# Side-chain recognition between a minibinder and a response regulator

The target was a response regulator from Cystobacterineae, or possibly one domain of it. Its binding site combined exposed helical surfaces with neighbouring loops.

Target sequence: MPGRSGGLGFAWGAMSCGTDPRGTGGNGDLLSAAGPHSDAQNPPGVDPEGYRVLIVEDNPHIIEMYAYVLKKLASGDLAGKVPLEVHFAPDGHHALTLLRERRFSLVMTDLYMPVMDGFALVERIRAEESLRNIPIIAISAGGKEAQDRAMQLGVDIYLRKPVRFVEVLETVKQLLRIGK

Starting binder, 70 residues: SLSDLLDEFERAFFLRFLDVVRERKAALRSGKGLTEKKIRMMHESLEAIDVAMEEFPEKAREIYEKVLAQ

A model of the two together, with the target as the first chain:
Amino acid sequence: MPGRSGGLGFAWGAMSCGTDPRGTGGNGDLLSAAGPHSDAQNPPGVDPEGYRVLIVEDNPHIIEMYAYVLKKLASGDLAGKVPLEVHFAPDGHHALTLLRERRFSLVMTDLYMPVMDGFALVERIRAEESLRNIPIIAISAGGKEAQDRAMQLGVDIYLRKPVRFVEVLETVKQLLRIGK
Amino acid sequence: SLSDLLDEFERAFFLRFLDVVRERKAALRSGKGLTEKKIRMMHESLEAIDVAMEEFPEKAREIYEKVLAQ
Repeated sequence: MPGRSGGLGFAWGAMSCGTDPRGTGGNGDLLSAAGPHSDAQNPPGVDPEGYRVLIVEDNPHIIEMYAYVLKKLASGDLAGKVPLEVHFAPDGHHALTLLRERRFSLVMTDLYMPVMDGFALVERIRAEESLRNIPIIAISAGGKEAQDRAMQLGVDIYLRKPVRFVEVLETVKQLLRIGK
Repeated sequence: SLSDLLDEFERAFFLRFLDVVRERKAALRSGKGLTEKKIRMMHESLEAIDVAMEEFPEKAREIYEKVLAQ
């Protein structure tokens, strides 16, 4: 189990190192057409440039479960048509490092983590101009007070642990605007 | 082996269940305290597995039958 947790950090649907529809020509050129992230020609069902998801979680079992959900999304709703990359960070500090190195379509984060917790991470993401519009799912054991605080800081959807497979899948599809 | 009988879904959810159960049993038998972080992680893992078994009861049943057939 501990020695296998690193197997969750691979990309689905695209195999070229650093090459995906987004990574080759995606730097800032979406802003040149009509709006920031939204392209009026793209249907809401699929982003032709693909997706990069960051999972911020320190429990390797939970990481593997989320990776399975995203693998099913890649093989099902995306059908290998666009790449889906999944990256992992064990805390908010490592998460911010990754977010500053490349563009992400979605952040899925726990709120109670060591080093930098998820509340601080959300606050930092929303404060940085280049990151502020990334959709954020908080998935956490916290109760109503934690949920209210997370939503106030700018989380888009809060899911209370334990979560069902279908909850995670449908929430990811919703925030990535995948129409199937 | 057990892993040879299971598909990818079963590996993602149910083989990890066995690892969590073994870790908890070993901690209880040793009498040594677990760190608060380890206890939290084990609890989260067990709750996630319980929910997965309720969500996919036919998969849970298939795994049980495969194990018994060995």

The target's helices presented H61, E64, M65, Y68, K71, K72, F165 and V166, while its loops supplied N59, P162 and the charged D58, D110, K161 and R164. All structures and binding outcomes here were computed, and none came from an assay. Each step mutated the baseline, meaning the best design up to that point.

## Step 1: E44H

With E44H included, the binder was predicted to fall far below the baseline. Binder E44, in helix 2, had formed a salt bridge with target K161 and a hydrogen bond with N59, despite lying near the acidic E57 and D110. The histidine variant could not be placed reliably, suggesting that pairing with the lysine outweighed the nearby repulsion.

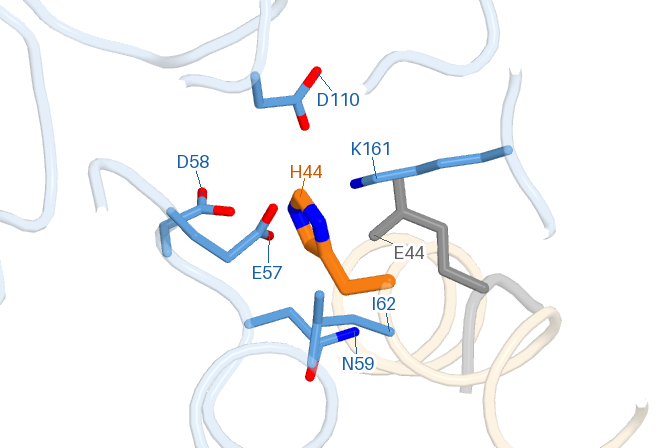
E44H on the earlier pose, with the old side chain gray, the new one orange, and target residues including E57, N59, D110 and K161 blue. Each close-up shows one of several predicted models, with close polar atoms joined by dashes; the text goes by what most predictions agree on, which may be fewer bonds.

## Step 2: S45D

The S45D mutant was expected to bind about as well as the baseline, which was retained. In helix 2, serine had hydrogen-bonded to target N59 and H61. In a shifted pose, aspartate kept the bond to N59 and still rested against H61, which apparently sufficed.

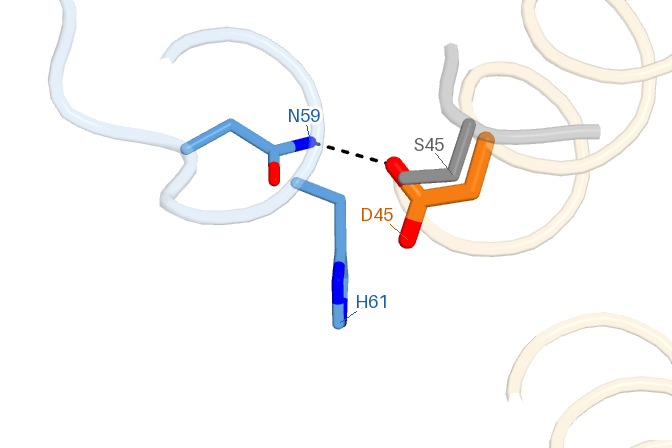
S45D beside target N59 and H61.

## Step 3: F13V

Against the target, the F13V variant performed far better in the predictions and became the baseline. Binder F13, in helix 1, had lain against target M65 and Y68, whereas valine made no lasting contact. The binder resettled, bringing its V51 and A52 against target F165, and A52 against M65, while some contacts elsewhere lapsed. The gain may have come from this repositioning.

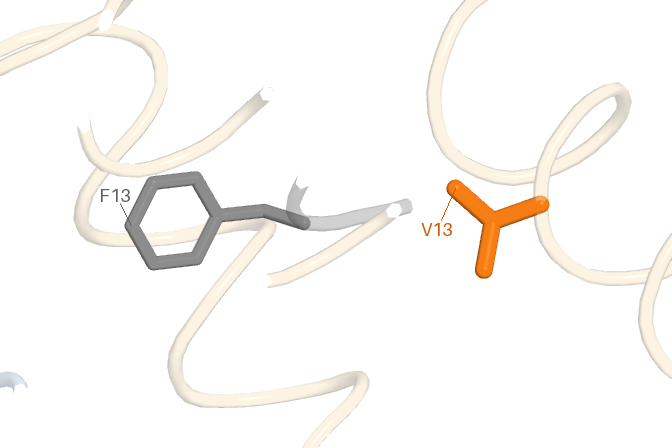
F13V, with the old binder laid onto the new pose.

## Step 4: E55D+K59R

Carrying E55D+K59R, the binder was predicted to underperform the baseline. In helix 2, binder E55 had hydrogen-bonded to the backbone of target F165 and V166. The shorter aspartate lost the V166 bond but gained a salt bridge with R164. In helix 3, arginine gave up the lysine's salt bridge with target E64 and its contact with Y68. The pose also moved, and neither mutation could be blamed alone.

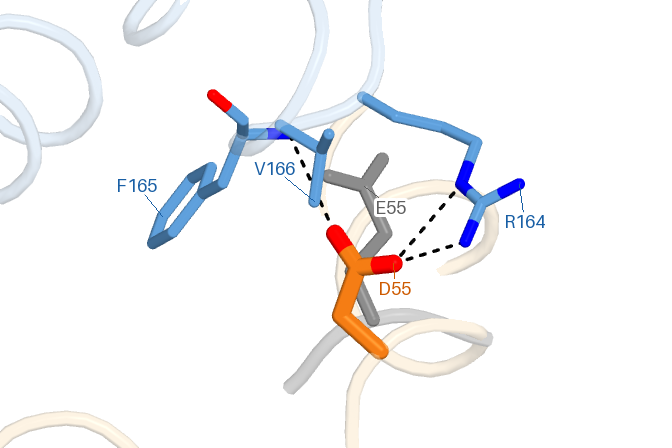
E55D with target R164, F165 and V166.

## Step 5: E55Q+K59D

The E55Q+K59D mutant was expected to bind far less avidly than the baseline. Glutamine only grazed target R164 and V166, without the backbone hydrogen bonds, and aspartate lost the lysine's hold on target E64 and Y68. Backbone amides at the start of a helix often favor a carboxylate, and an acid would repel E64, so either charge change could have contributed.

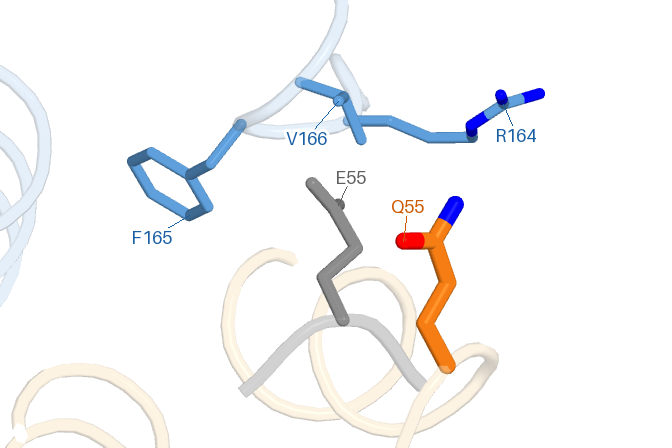
E55Q with target R164, F165 and V166.

## Step 6: V13F+E65K

The V13F+E65K variant performed better than the baseline in the calculations, and both mutations were carried forward. The restored phenylalanine met target M65, Y68 and F165, and a shift brought binder F9 against target Y68, K71 and K72. Binder position 65, in helix 3, made no persistent contact as either residue. Yet E65K was now the only difference from the start, which implied an indirect benefit that the contacts did not explain.

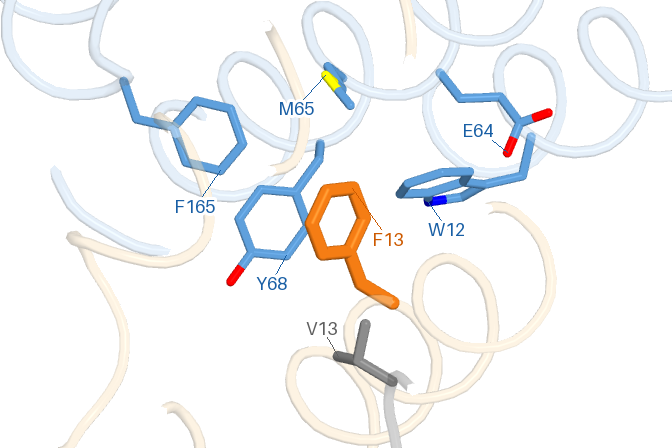
V13F in the new pose, near target M65, Y68 and F165.

## Step 7: E10K

With E10K present, the binder was predicted to trail the baseline by a wide margin. Binder E10, in helix 1, had formed a salt bridge with target K72. Lysine lost it, and the neighbouring F9 left target Y68, K71 and K72 as the binder moved. Repulsion between the lysines plausibly loosened this end of the helix.

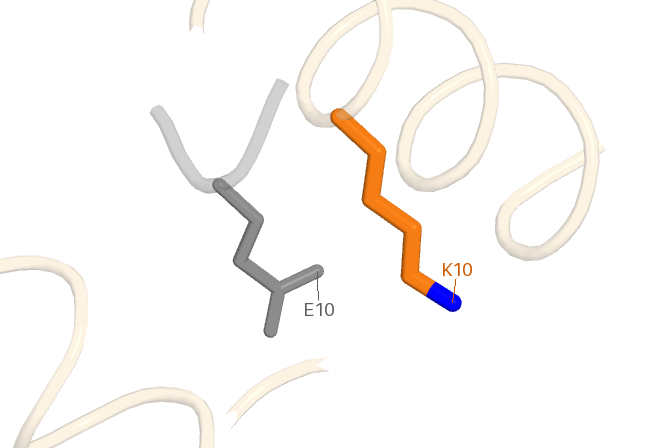
E10K, with the old binder superposed on the new pose.

## Step 8: F17N

The F17N mutant was expected to bind more avidly than the baseline and replaced it. In helix 1, phenylalanine had touched target H61, E64 and M65, whereas asparagine hydrogen-bonded to H61. Binder I49 also reached H61 and binder E55 bonded to the backbone of target F165 and V166, although binder K37 lost its salt bridge with target D58. A small polar group may have suited this partly polar patch better than a bulky ring.

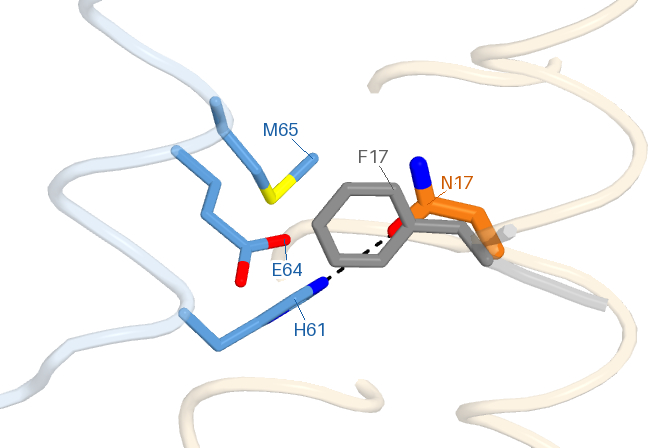
F17N beside target H61, E64 and M65.

## Step 9: M41Q

Against the target, the M41Q variant was computed to perform on par with the baseline and was not kept. Both helix 2 residues touched target N59 and bonded to it through their own backbone, an interaction that needs no particular side chain. Glutamine added a hydrogen bond to the backbone of target D58, with no evident benefit.

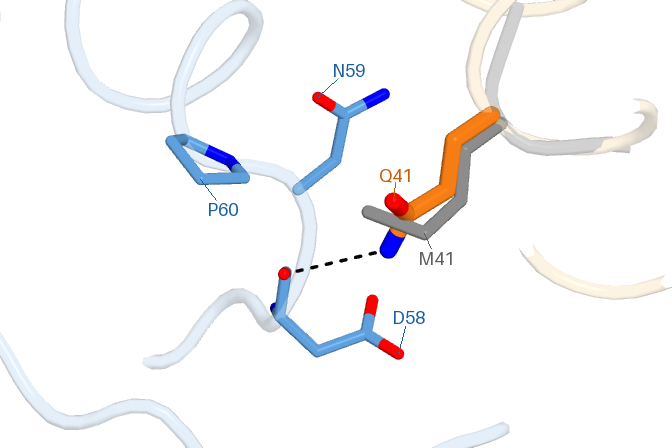
M41Q with target D58, N59 and P60.

## Step 10: A48M

With A48M included, the binder was predicted to track the baseline closely, so alanine stayed. From helix 2, alanine had touched only target M65, while methionine also reached I62, P162 and V163. Binder I49 lost its contact with M65, so the extra nonpolar packing may have been offset.

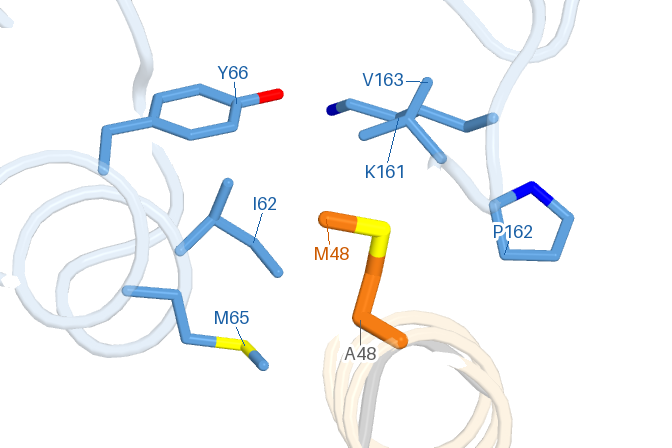
A48M in the new pose, among target I62, M65, P162 and V163.

## Step 11: S45T

The S45T mutant was expected to bind far less avidly than the baseline. Threonine kept serine's hydrogen bond to target N59 but lost the one to H61, and binder I49 left target M65. Those losses had been tolerated separately in S45D and A48M, so neither alone explained the result. Threonine's branch close to the backbone may have fitted poorly here.

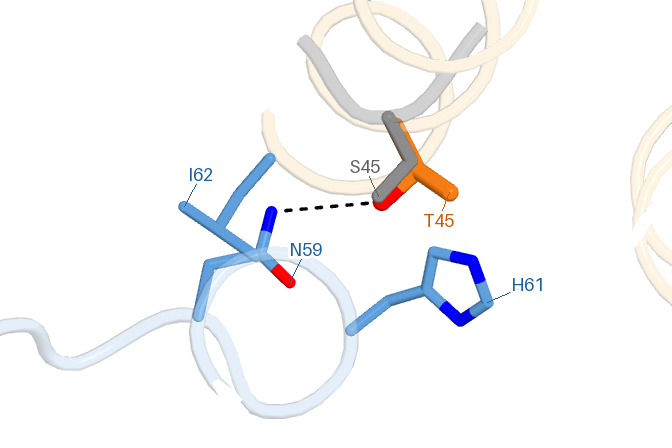
S45T beside target N59, H61 and I62.

## Step 12: E10D

The E10D variant performed level with the baseline in the predictions and was not adopted. Aspartate preserved the salt bridge with target K72 and added a hydrogen bond to Y68. Taken with E10K, this suggested that charge mattered more here than side-chain length.

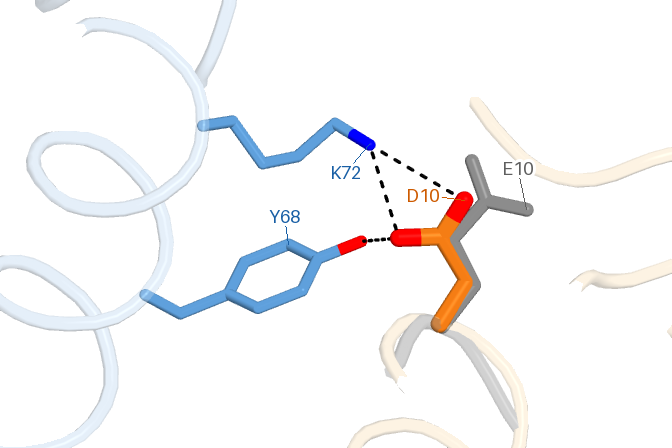
E10D in the new pose, with target Y68 and K72.

## Step 13: F56Y

Carrying F56Y, the binder was predicted to fall far short of the baseline. Binder F56, in the loop after helix 2, had only brushed target Y68. Tyrosine lay against target Y68, V69, K72 and V166, while binder I49 lost contact with M65. The broader contact did not explain the decline, though burying a hydroxyl without a partner could have been costly.

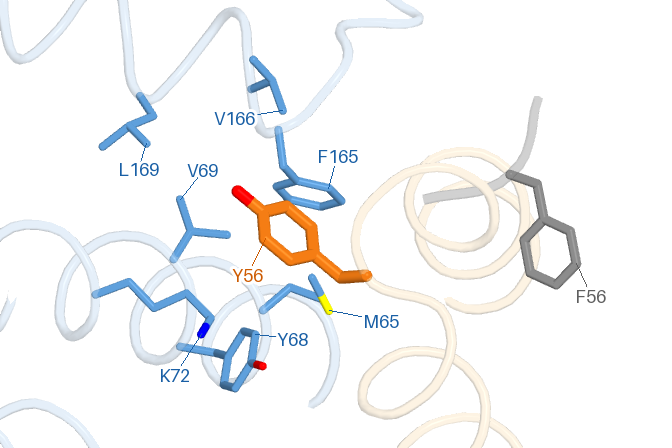
F56Y in the new pose, near target Y68, V69, K72 and V166.

## Step 14: V51A

The V51A mutant was expected to bind much more weakly than the baseline. In helix 2, valine had nestled against target P162 and R164. Alanine reached neither and made only glancing contact with N59, probably leaving too little nonpolar surface against the proline's loop.

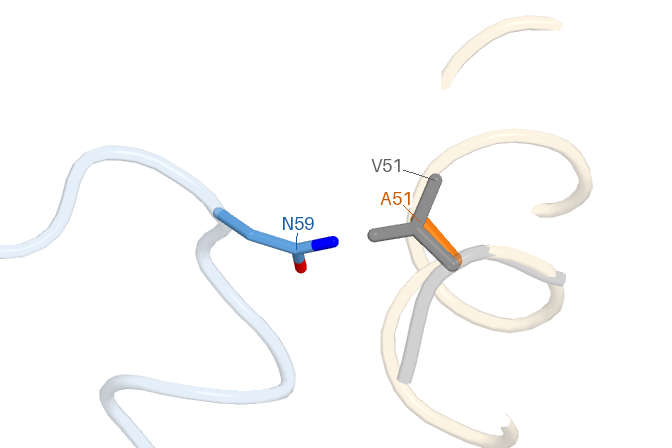
V51A in the new pose, with target N59.

## Step 15: F9H+F13Y

Against the target, the F9H+F13Y variant was computed to perform far worse than the baseline. Binder F9 had covered target Y68, K71 and K72, and F13 had covered M65, Y68 and F165. Neither replacement held a stable contact. More polar rings may have been ill suited to the surface around Y68, but their separate effects were unresolved.

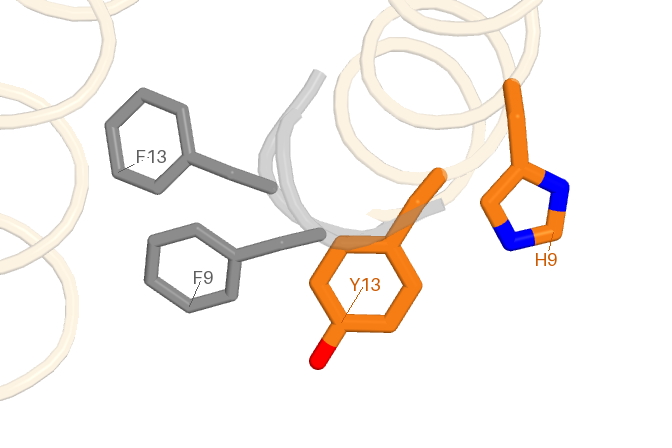
F9H+F13Y, with the old binder laid onto the new pose.

## Step 16: E44I+V51D

With E44I+V51D included, the binder was predicted to underperform the baseline severely, and no dependable bound arrangement emerged. Isoleucine removed the charge that had paired with target K161, while aspartate put a charge where valine had met target P162 and R164. Either could have been damaging, consistent with E44H and V51A.

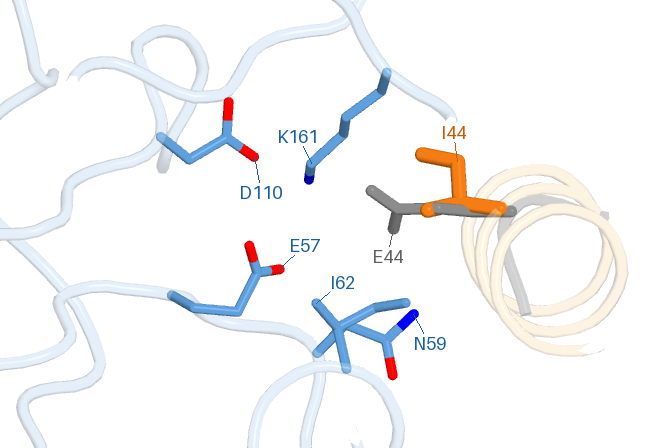
E44I on the earlier pose, among target E57, N59, I62, D110 and K161.

## The resulting design: F17N+E65K

The best design was the baseline set in step 8. It differed from the start by F17N+E65K, ranked far above it in predicted binding, and had a confidently modelled interface.

Final sequence: SLSDLLDEFERAFFLRNLDVVRERKAALRSGKGLTEKKIRMMHESLEAIDVAMEEFPEKAREIYKKVLAQ

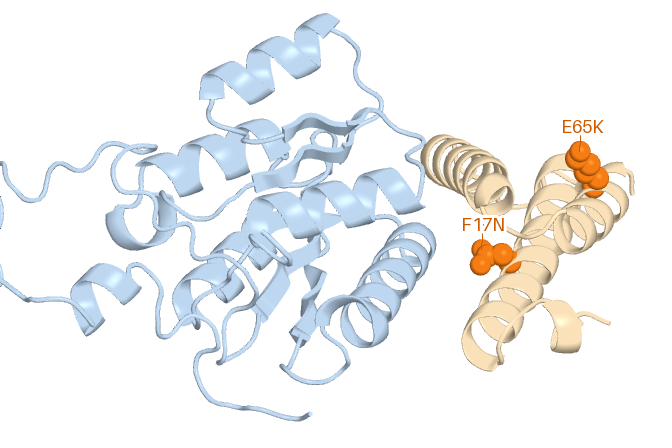
The final complex, with the target pale blue, the binder pale orange, and the side chains that differ from the start as orange spheres.

## What the target asked of a binder

On binder helix 1, the predictions favored phenylalanines at 9 and 13 around target Y68, although valine at 13 also did well in another pose. They favored an acid of either length at 10 for target K72, and asparagine over phenylalanine at 17, beside target H61.

On binder helix 2, they favored glutamate at 44 for target K161, serine or aspartate at 45 for N59, and valine at 51 against P162. Glutamate at 55 appeared to suit the backbone of target F165 and V166, though it was only changed together with binder K59. Binder positions 41 and 48 tolerated the substitutions tried, and lysine at 65 seemed to help indirectly.

The predictions argued against removing the acid at binder position 10 or 44, and against threonine at 45, alanine at 51, tyrosine at 56, or more polar rings at 9 and 13 together. Added contacts alone did not ensure better predicted binding.